Scientist: The target is a PaaI family thioesterase from Acidocella sp.

Target sequence: MSAIIDMPLEKFQTYFIESVPQYRALQLRAVARGAGYLAYDMPWAESLVGDPASGEVHECAITTLIDAVCATAIQTRLDRNFRTATLDLRVDFMRKSRAGRTISCEAEVLRLDADTAVVRAVAHEGEKADPLAISTGSFAIISLRKAAS

Starting minibinder: SDDDARVTIEIRALGKVYDPDAGDYFYLRAARVTRTYPDGSTTEDPDASDDLAALMFSDDPEVFERVLR

Structure prediction before any mutation:
Amino acid sequence: MSAIIDMPLEKFQTYFIESVPQYRALQLRAVARGAGYLAYDMPWAESLVGDPASGEVHECAITTLIDAVCATAIQTRLDRNFRTATLDLRVDFMRKSRAGRTISCEAEVLRLDADTAVVRAVAHEGEKADPLAISTGSFAIISLRKAAS
Amino acid sequence: SDDDARVTIEIRALGKVYDPDAGDYFYLRAARVTRTYPDGSTTEDPDASDDLAALMFSDDPEVFERVLR
């Protein structure tokens, strides 16, 4: 069974992003993977703007990006036949986003148990030392179909 | 002003629900948007909280476009 991090990035994009309507609407792009690590980009677009005067991206879009990266980062440590569910996610915004800037989110799995995982993430516009948002979350790991025999 | 507020967002599971049509469980989740101003006062924004839930928990593109506008 091939690890998810071994599939071509193009296939990863199809299976984990393009298949999910809200992630496709945010135009998310997978840019890096490792065991327990994932990075997505969210290019700036007018459709994502929460304040037309500033061009800043809606915090709800940024939060959805963070949740997506965190949840899917867990997948890089597991084989297929599971899904995840957010149990608790906290996002602290450090500053407003800037018009025209791609927002990047990197997530790292800090702890992986049999039925839960703890993940942290940073959203930034190219400089991790100047974060847009920081986040920590916990997620349930749910087997899709296990014979109850 | 609202421009000066720090924003905190929380997503939290309330419980899980069996969907007999899907033959599977999903988690009921709540979204909460909180603004903390320089004077230390904190307010929840229930409209922003509802918008966040709609974007994150819906798979309908028309809902996404409504929230993001």

None of these binders has been made or tested; all structures and binding effects are predictions.

The first mutation is p.Met56Ala, in the binder's first helix. Met56 rests against target Thr64 and Asp67, with a backbone hydrogen bond to Gln22. Is it positive, negative or null for affinity?

Colleague: Negative, the predictions say, so the starting design remains the baseline. Ala56 keeps no stable contact with the target. A methyl group probably cannot span the space methionine fills.

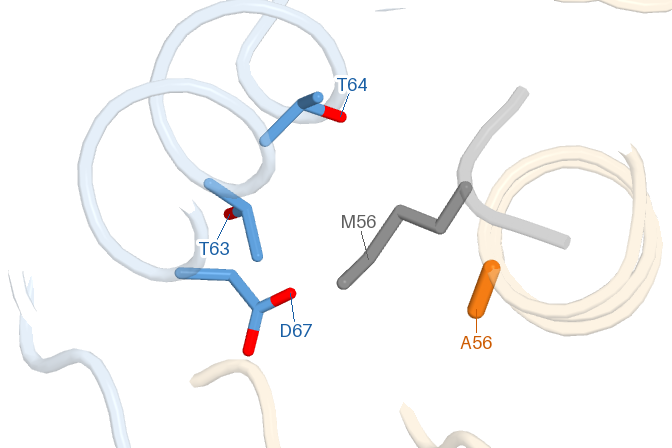
Binder p.Met56Ala near target Thr63, Thr64 and Asp67, with the old side chain gray, the new one orange and target residues blue. Throughout, dashed lines are the polar contacts of just the one model drawn; the discussion ignores those that don't recur across predictions.

Scientist: Next come p.Asp3Ser, p.Arg29Tyr and p.Ala48Met together. Binder Asp3, in a loop, grazes target Lys96; Arg29, on the second strand, lies against Thr86; and Ala48, in the first helix, just reaches Cys60. Do they help or hurt?

Colleague: They help predicted binding, and this variant becomes the baseline. Ser3 still grazes Lys96. Tyr29 lies against Thr86 and hydrogen-bonds to its backbone, while Met48 reaches across target His58 and Cys60. Both additions could contribute, but no single mutation can take the credit.

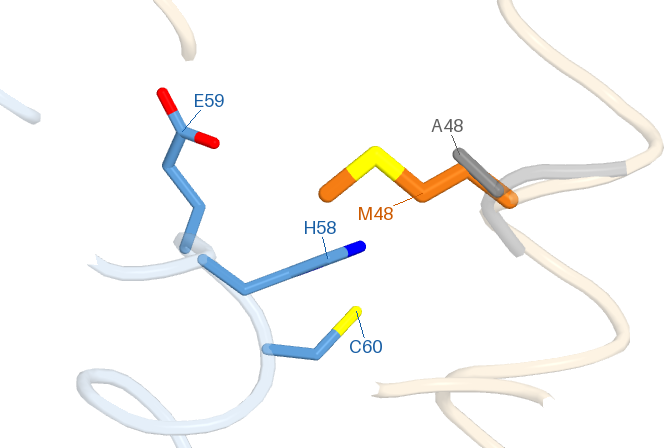
Binder p.Ala48Met with target His58, Glu59 and Cys60.

Scientist: On the binder's first strand, Val7 touches target Phe93 and pairs with its backbone. Would p.Val7Ile bind better or worse than the baseline?

Colleague: Neither; the prediction is about the same, so valine stays. Ile7 keeps both interactions and also meets target Glu59. The extra carbon apparently adds little.

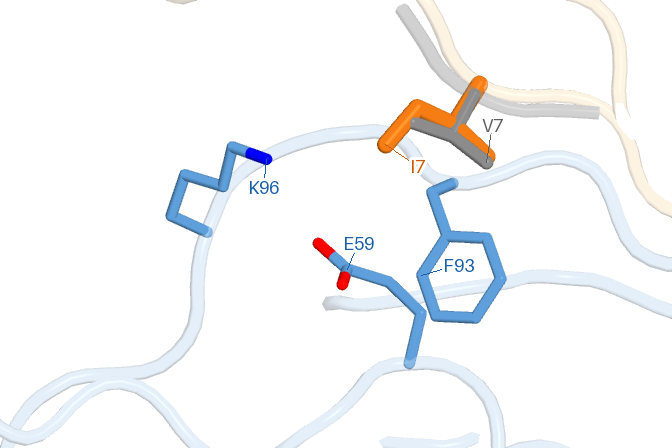
Binder p.Val7Ile with target Glu59, Phe93 and Lys96.

Scientist: Further along, binder Ile11 sits against target Leu89, their backbones hydrogen-bonded. How does predicted affinity change with p.Ile11Pro?

Colleague: It falls sharply, and the mutation is dropped. The variant cannot be placed on the target with confidence. Proline lacks an amide hydrogen and fits poorly within a strand, so it probably disrupts the pairing between the proteins.

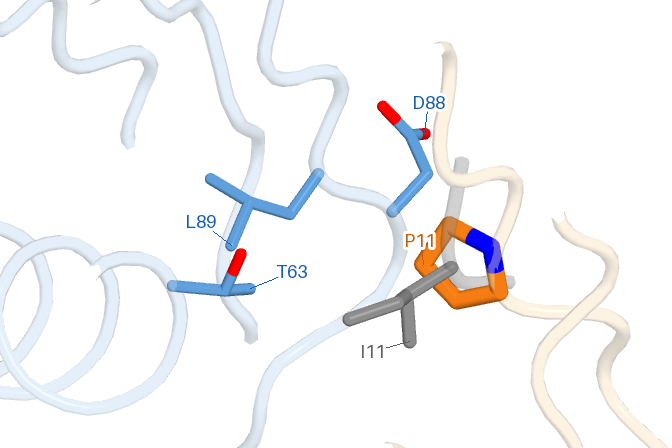
Binder p.Ile11Pro laid onto the earlier design's pose, near target Thr63, Asp88 and Leu89.

Scientist: Phe64, in the binder's second helix, contacts target Gln22, Ala25 and Leu26. How would you rate p.Phe64Tyr?

Colleague: Most likely null for affinity, so phenylalanine stays. Tyr64 keeps Gln22 and Ala25 but loses Leu26. The ring seems to do much the same job, with no evident benefit from the hydroxyl.

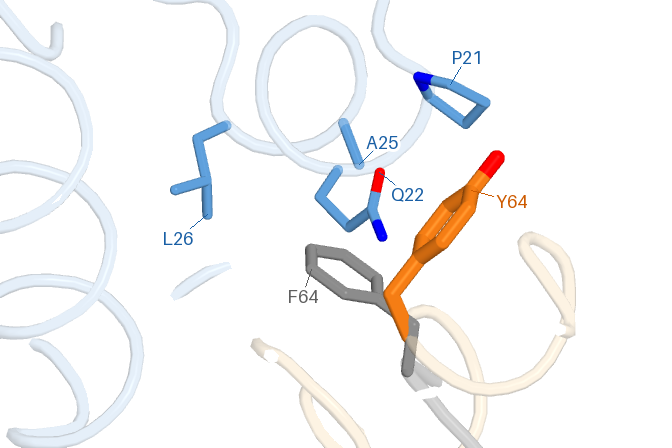
Binder p.Phe64Tyr with target Pro21, Gln22, Ala25 and Leu26.

Scientist: Now take p.Ile9Arg, p.Phe57Glu and p.Phe64His. Binder Ile9 touches target Thr63 and Phe93 and pairs with Val91's backbone. Phe57, in the first helix, brushes Thr86, and Phe64 contacts Gln22, Ala25 and Leu26. Does the combination help or hurt?

Colleague: It hurts predicted binding badly, and the baseline stands. Arg9 keeps the backbone pairing and Phe93, trading Thr63 for a salt bridge with target Glu59. Glu57 only skims Gln22, and His64 has no lasting contact. Making three hydrophobic positions polar may cost more than a salt bridge repays, though their effects cannot be separated.

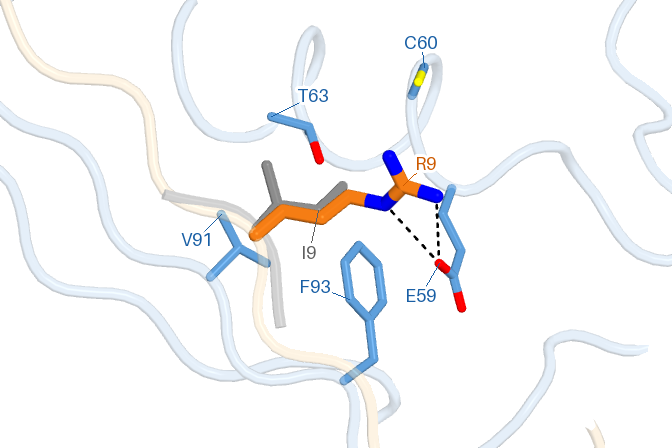
Binder p.Ile9Arg with target Glu59, Thr63, Val91 and Phe93.

Scientist: Binder Ala13, on the first strand, touches target Leu87 and bonds to its backbone. Is p.Ala13Trp better or worse?

Colleague: Worse than the baseline in predicted binding, so alanine stays. Trp13 retains both interactions but finds no new partner, and binder Tyr27 loses target Ala85. The bulky ring may crowd its surroundings.

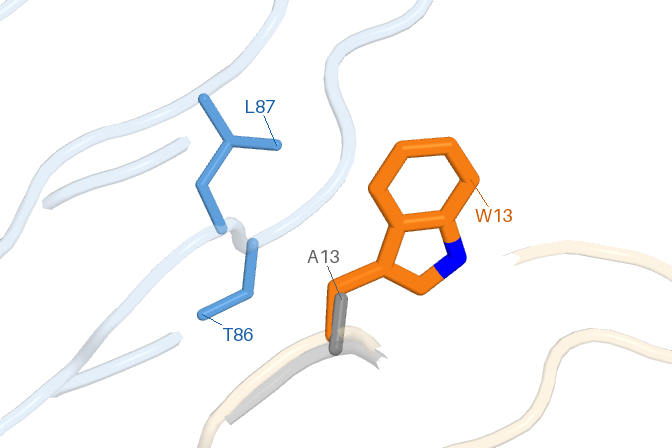
Binder p.Ala13Trp with target Thr86 and Leu87.

Scientist: Consider p.Arg6Pro, p.Phe64Leu and p.Leu68Arg. Binder Arg6, on the first strand, grazes target Phe93. In the second helix, Phe64 meets Gln22, Ala25 and Leu26, and Leu68 meets His58 and Ala61. What happens to predicted affinity?

Colleague: It falls, and none is kept. Pro6 still grazes Phe93, Leu64 makes only glancing contacts, and Arg68 shifts to target Ser47. Looser hydrophobic packing by the helix is a plausible cause, but proline in the strand could also contribute.

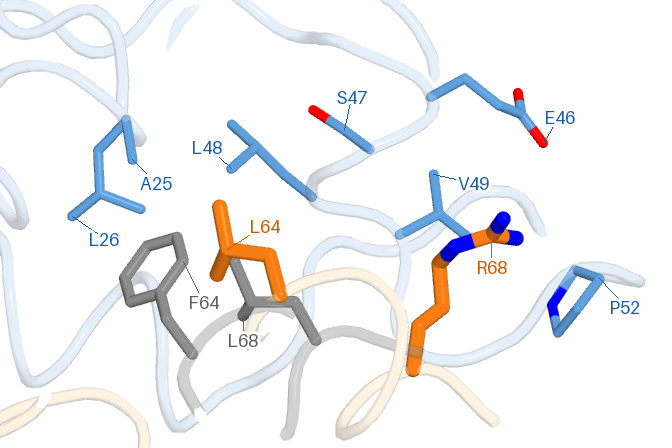
Binder p.Leu68Arg and p.Phe64Leu near target Ala25, Leu26, Ser47 and Leu48.

Scientist: Leu52, in the binder's first helix, presses against target Cys60 and Thr63. Is p.Leu52Val positive, negative or null?

Colleague: Positive for predicted affinity, giving a new baseline. Val52 itself hardly reaches Cys60, but other binder residues gain contacts: Leu55 a backbone hydrogen bond to target Gln22, Met56 a contact with Thr86, and Phe64 one with Ala61. The smaller side chain may let the helices settle more favorably.

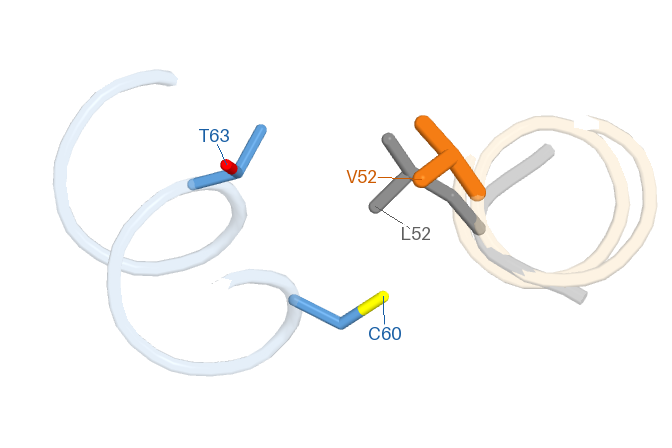
Binder p.Leu52Val with target Cys60 and Thr63.

Scientist: On the binder's second strand, Tyr25 makes only light contact with target Arg83. Does p.Tyr25Trp help or hurt?

Colleague: Neither, by the prediction, so tyrosine stays. Trp25 shows a backbone hydrogen bond to Arg83, but tyrosine makes that too in the starting design, so it probably doesn't require a larger ring.

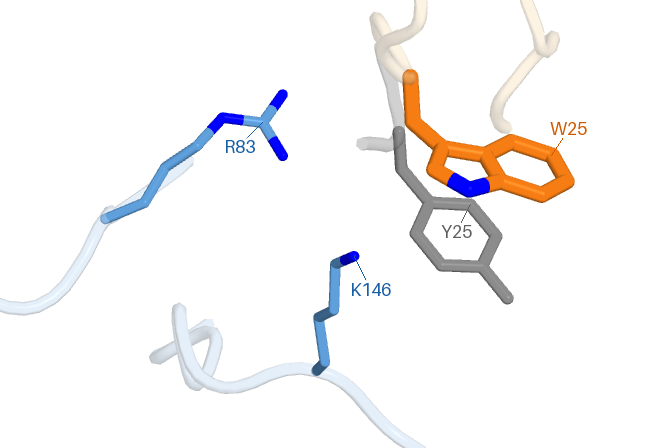
Binder p.Tyr25Trp with target Arg83 and Lys146.

Scientist: Back to binder Arg6, which grazes target Phe93. Would p.Arg6His bind better or worse than the baseline?

Colleague: About equally, as modelled, and arginine stays. His6 leans on target Asp92 and hydrogen-bonds to it. Such a bond may merely replace one with water.

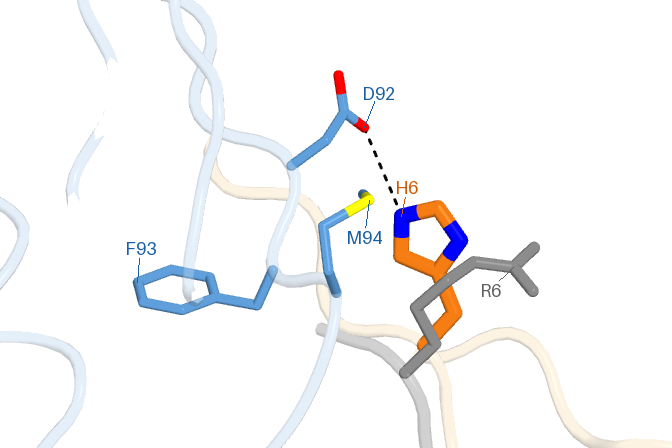
Binder p.Arg6His with target Asp92, Phe93 and Met94.

Scientist: Binder Val7 still touches target Phe93 and pairs with its backbone. What does p.Val7Asp do to predicted affinity?

Colleague: It holds steady, so the baseline is unchanged. Asp7 gives up side-chain contact with Phe93 and sits near the like-charged target Glu59, yet the backbone bond survives. With valine, isoleucine and aspartate all tolerated, the backbone appears to matter most here.

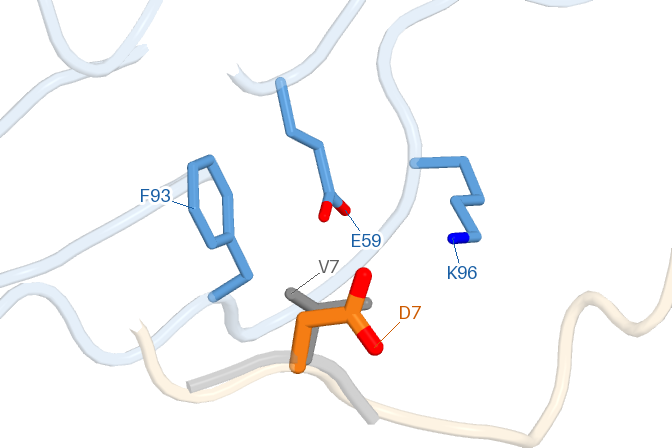
Binder p.Val7Asp with target Glu59, Phe93 and Lys96.

Scientist: The binder's loop residue Ser3 just brushes target Lys96. How do you rate p.Ser3Ala?

Colleague: Null for predicted affinity, and serine is retained. Ala3 has no persistent target contact, suggesting that the hydroxyl contributes little.

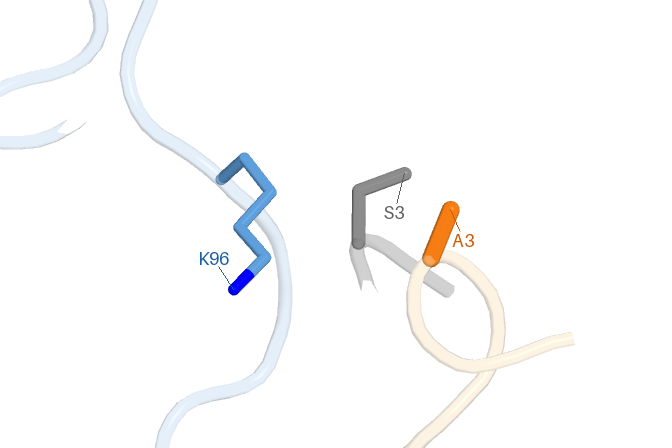
Binder p.Ser3Ala near target Lys96.

Scientist: Leu55, in the binder's first helix, lies against target Cys60 and makes a backbone hydrogen bond to Gln22. Does p.Leu55Ser help or hurt?

Colleague: It hurts, according to the prediction, so leucine stays. Ser55 keeps the hydrogen bond but loses Cys60, as does binder Met48. Although Val52 now reaches that cysteine, a small polar residue probably cannot replace leucine's hydrophobic cover.

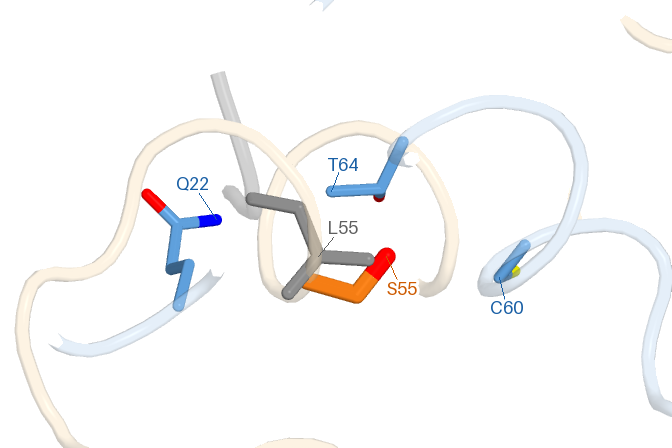
Binder p.Leu55Ser with target Gln22, Cys60 and Thr64.

Scientist: On the binder's first strand, Glu10 forms a salt bridge with target Arg90. Would p.Glu10Gln bind better or worse?

Colleague: Neither; predicted binding is similar, and glutamate stays. Neutral Gln10 only skims target Leu89 and Arg90. The salt bridge seems dispensable, perhaps because water competes for the charges.

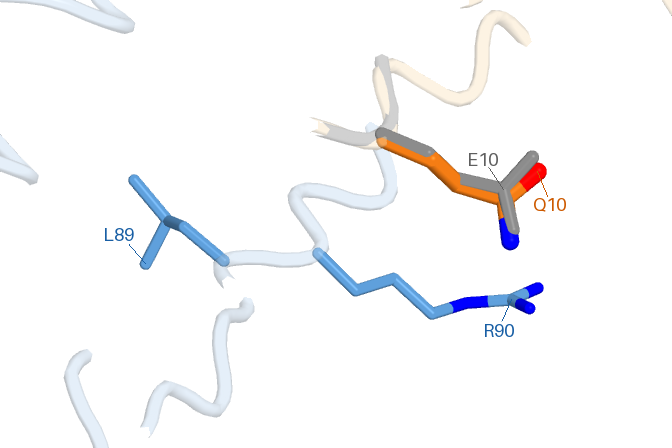
Binder p.Glu10Gln with target Leu89 and Arg90.

Scientist: Phe26, on the binder's second strand, has no regular contact with the target. How does predicted affinity respond to p.Phe26Arg?

Colleague: It rises, making this variant the baseline. Arg26 has no regular contact either, though binder Phe64 picks up target Ala25 and Leu68 picks up Ala61. Those shifts also appear in neutral variants, so the contacts don't explain the gain.

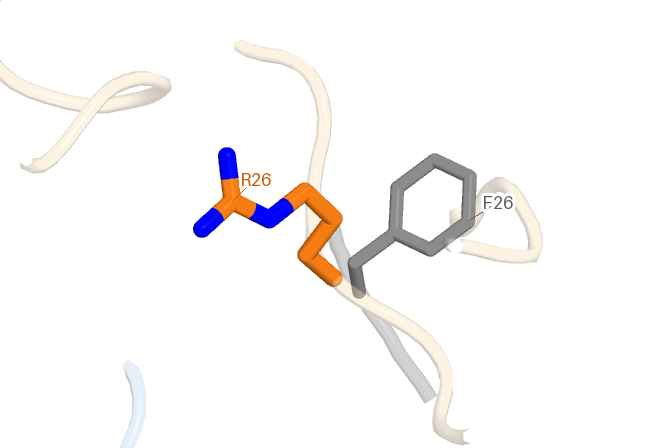
Binder p.Phe26Arg, with no target residue close enough to be drawn.

Scientist: Which design comes out best overall?

Colleague: The one carrying p.Asp3Ser, p.Phe26Arg, p.Arg29Tyr, p.Ala48Met and p.Leu52Val. It is predicted to bind far better than the start, with a confidently modelled interface.

Final sequence: SDSDARVTIEIRALGKVYDPDAGDYRYLYAARVTRTYPDGSTTEDPDMSDDVAALMFSDDPEVFERVLR

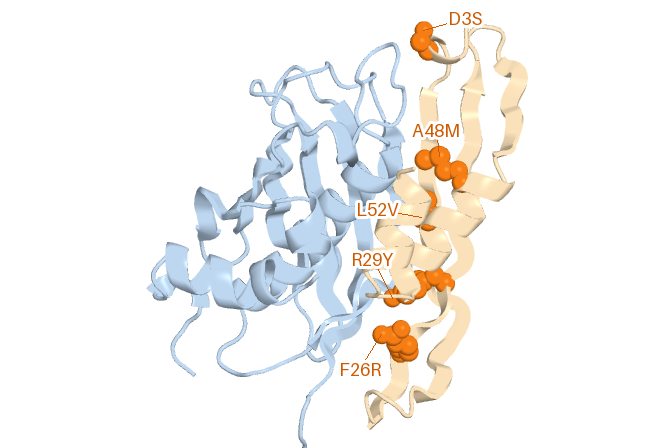
The whole final complex, with the target pale blue, the binder pale orange and side chains that differ from the start as orange spheres.

Scientist: So what does this target want from a binder?

Colleague: The predictions favor an unbroken strand, with binder positions 7, 9, 11 and 13 pairing with the backbones of target Phe93, Val91, Leu89 and Leu87. Position 7 is permissive, 9 and 11 carry isoleucines that meet hydrophobic partners, and 13 prefers alanine to tryptophan. Beside that strand, binder Tyr27 and Tyr29 cover target Ala85 to Leu87.

They also favor hydrophobic helix faces: binder Met48 and Leu55 around target Cys60, a long side chain at 56 reaching Asp67 and Thr86, and the smaller valine at 52. Phenylalanine or tyrosine suits binder position 64, near target Ala25, and arginine is preferred to phenylalanine at 26. Support for Ile9, Tyr29, Met48 and the need for a ring at 64 comes from combined mutations, so it is less certain.

The things to avoid are proline in the middle of the pairing strand, great bulk at 13, trimming 55 or 56 to small residues, and making several hydrophobic interface positions polar at once.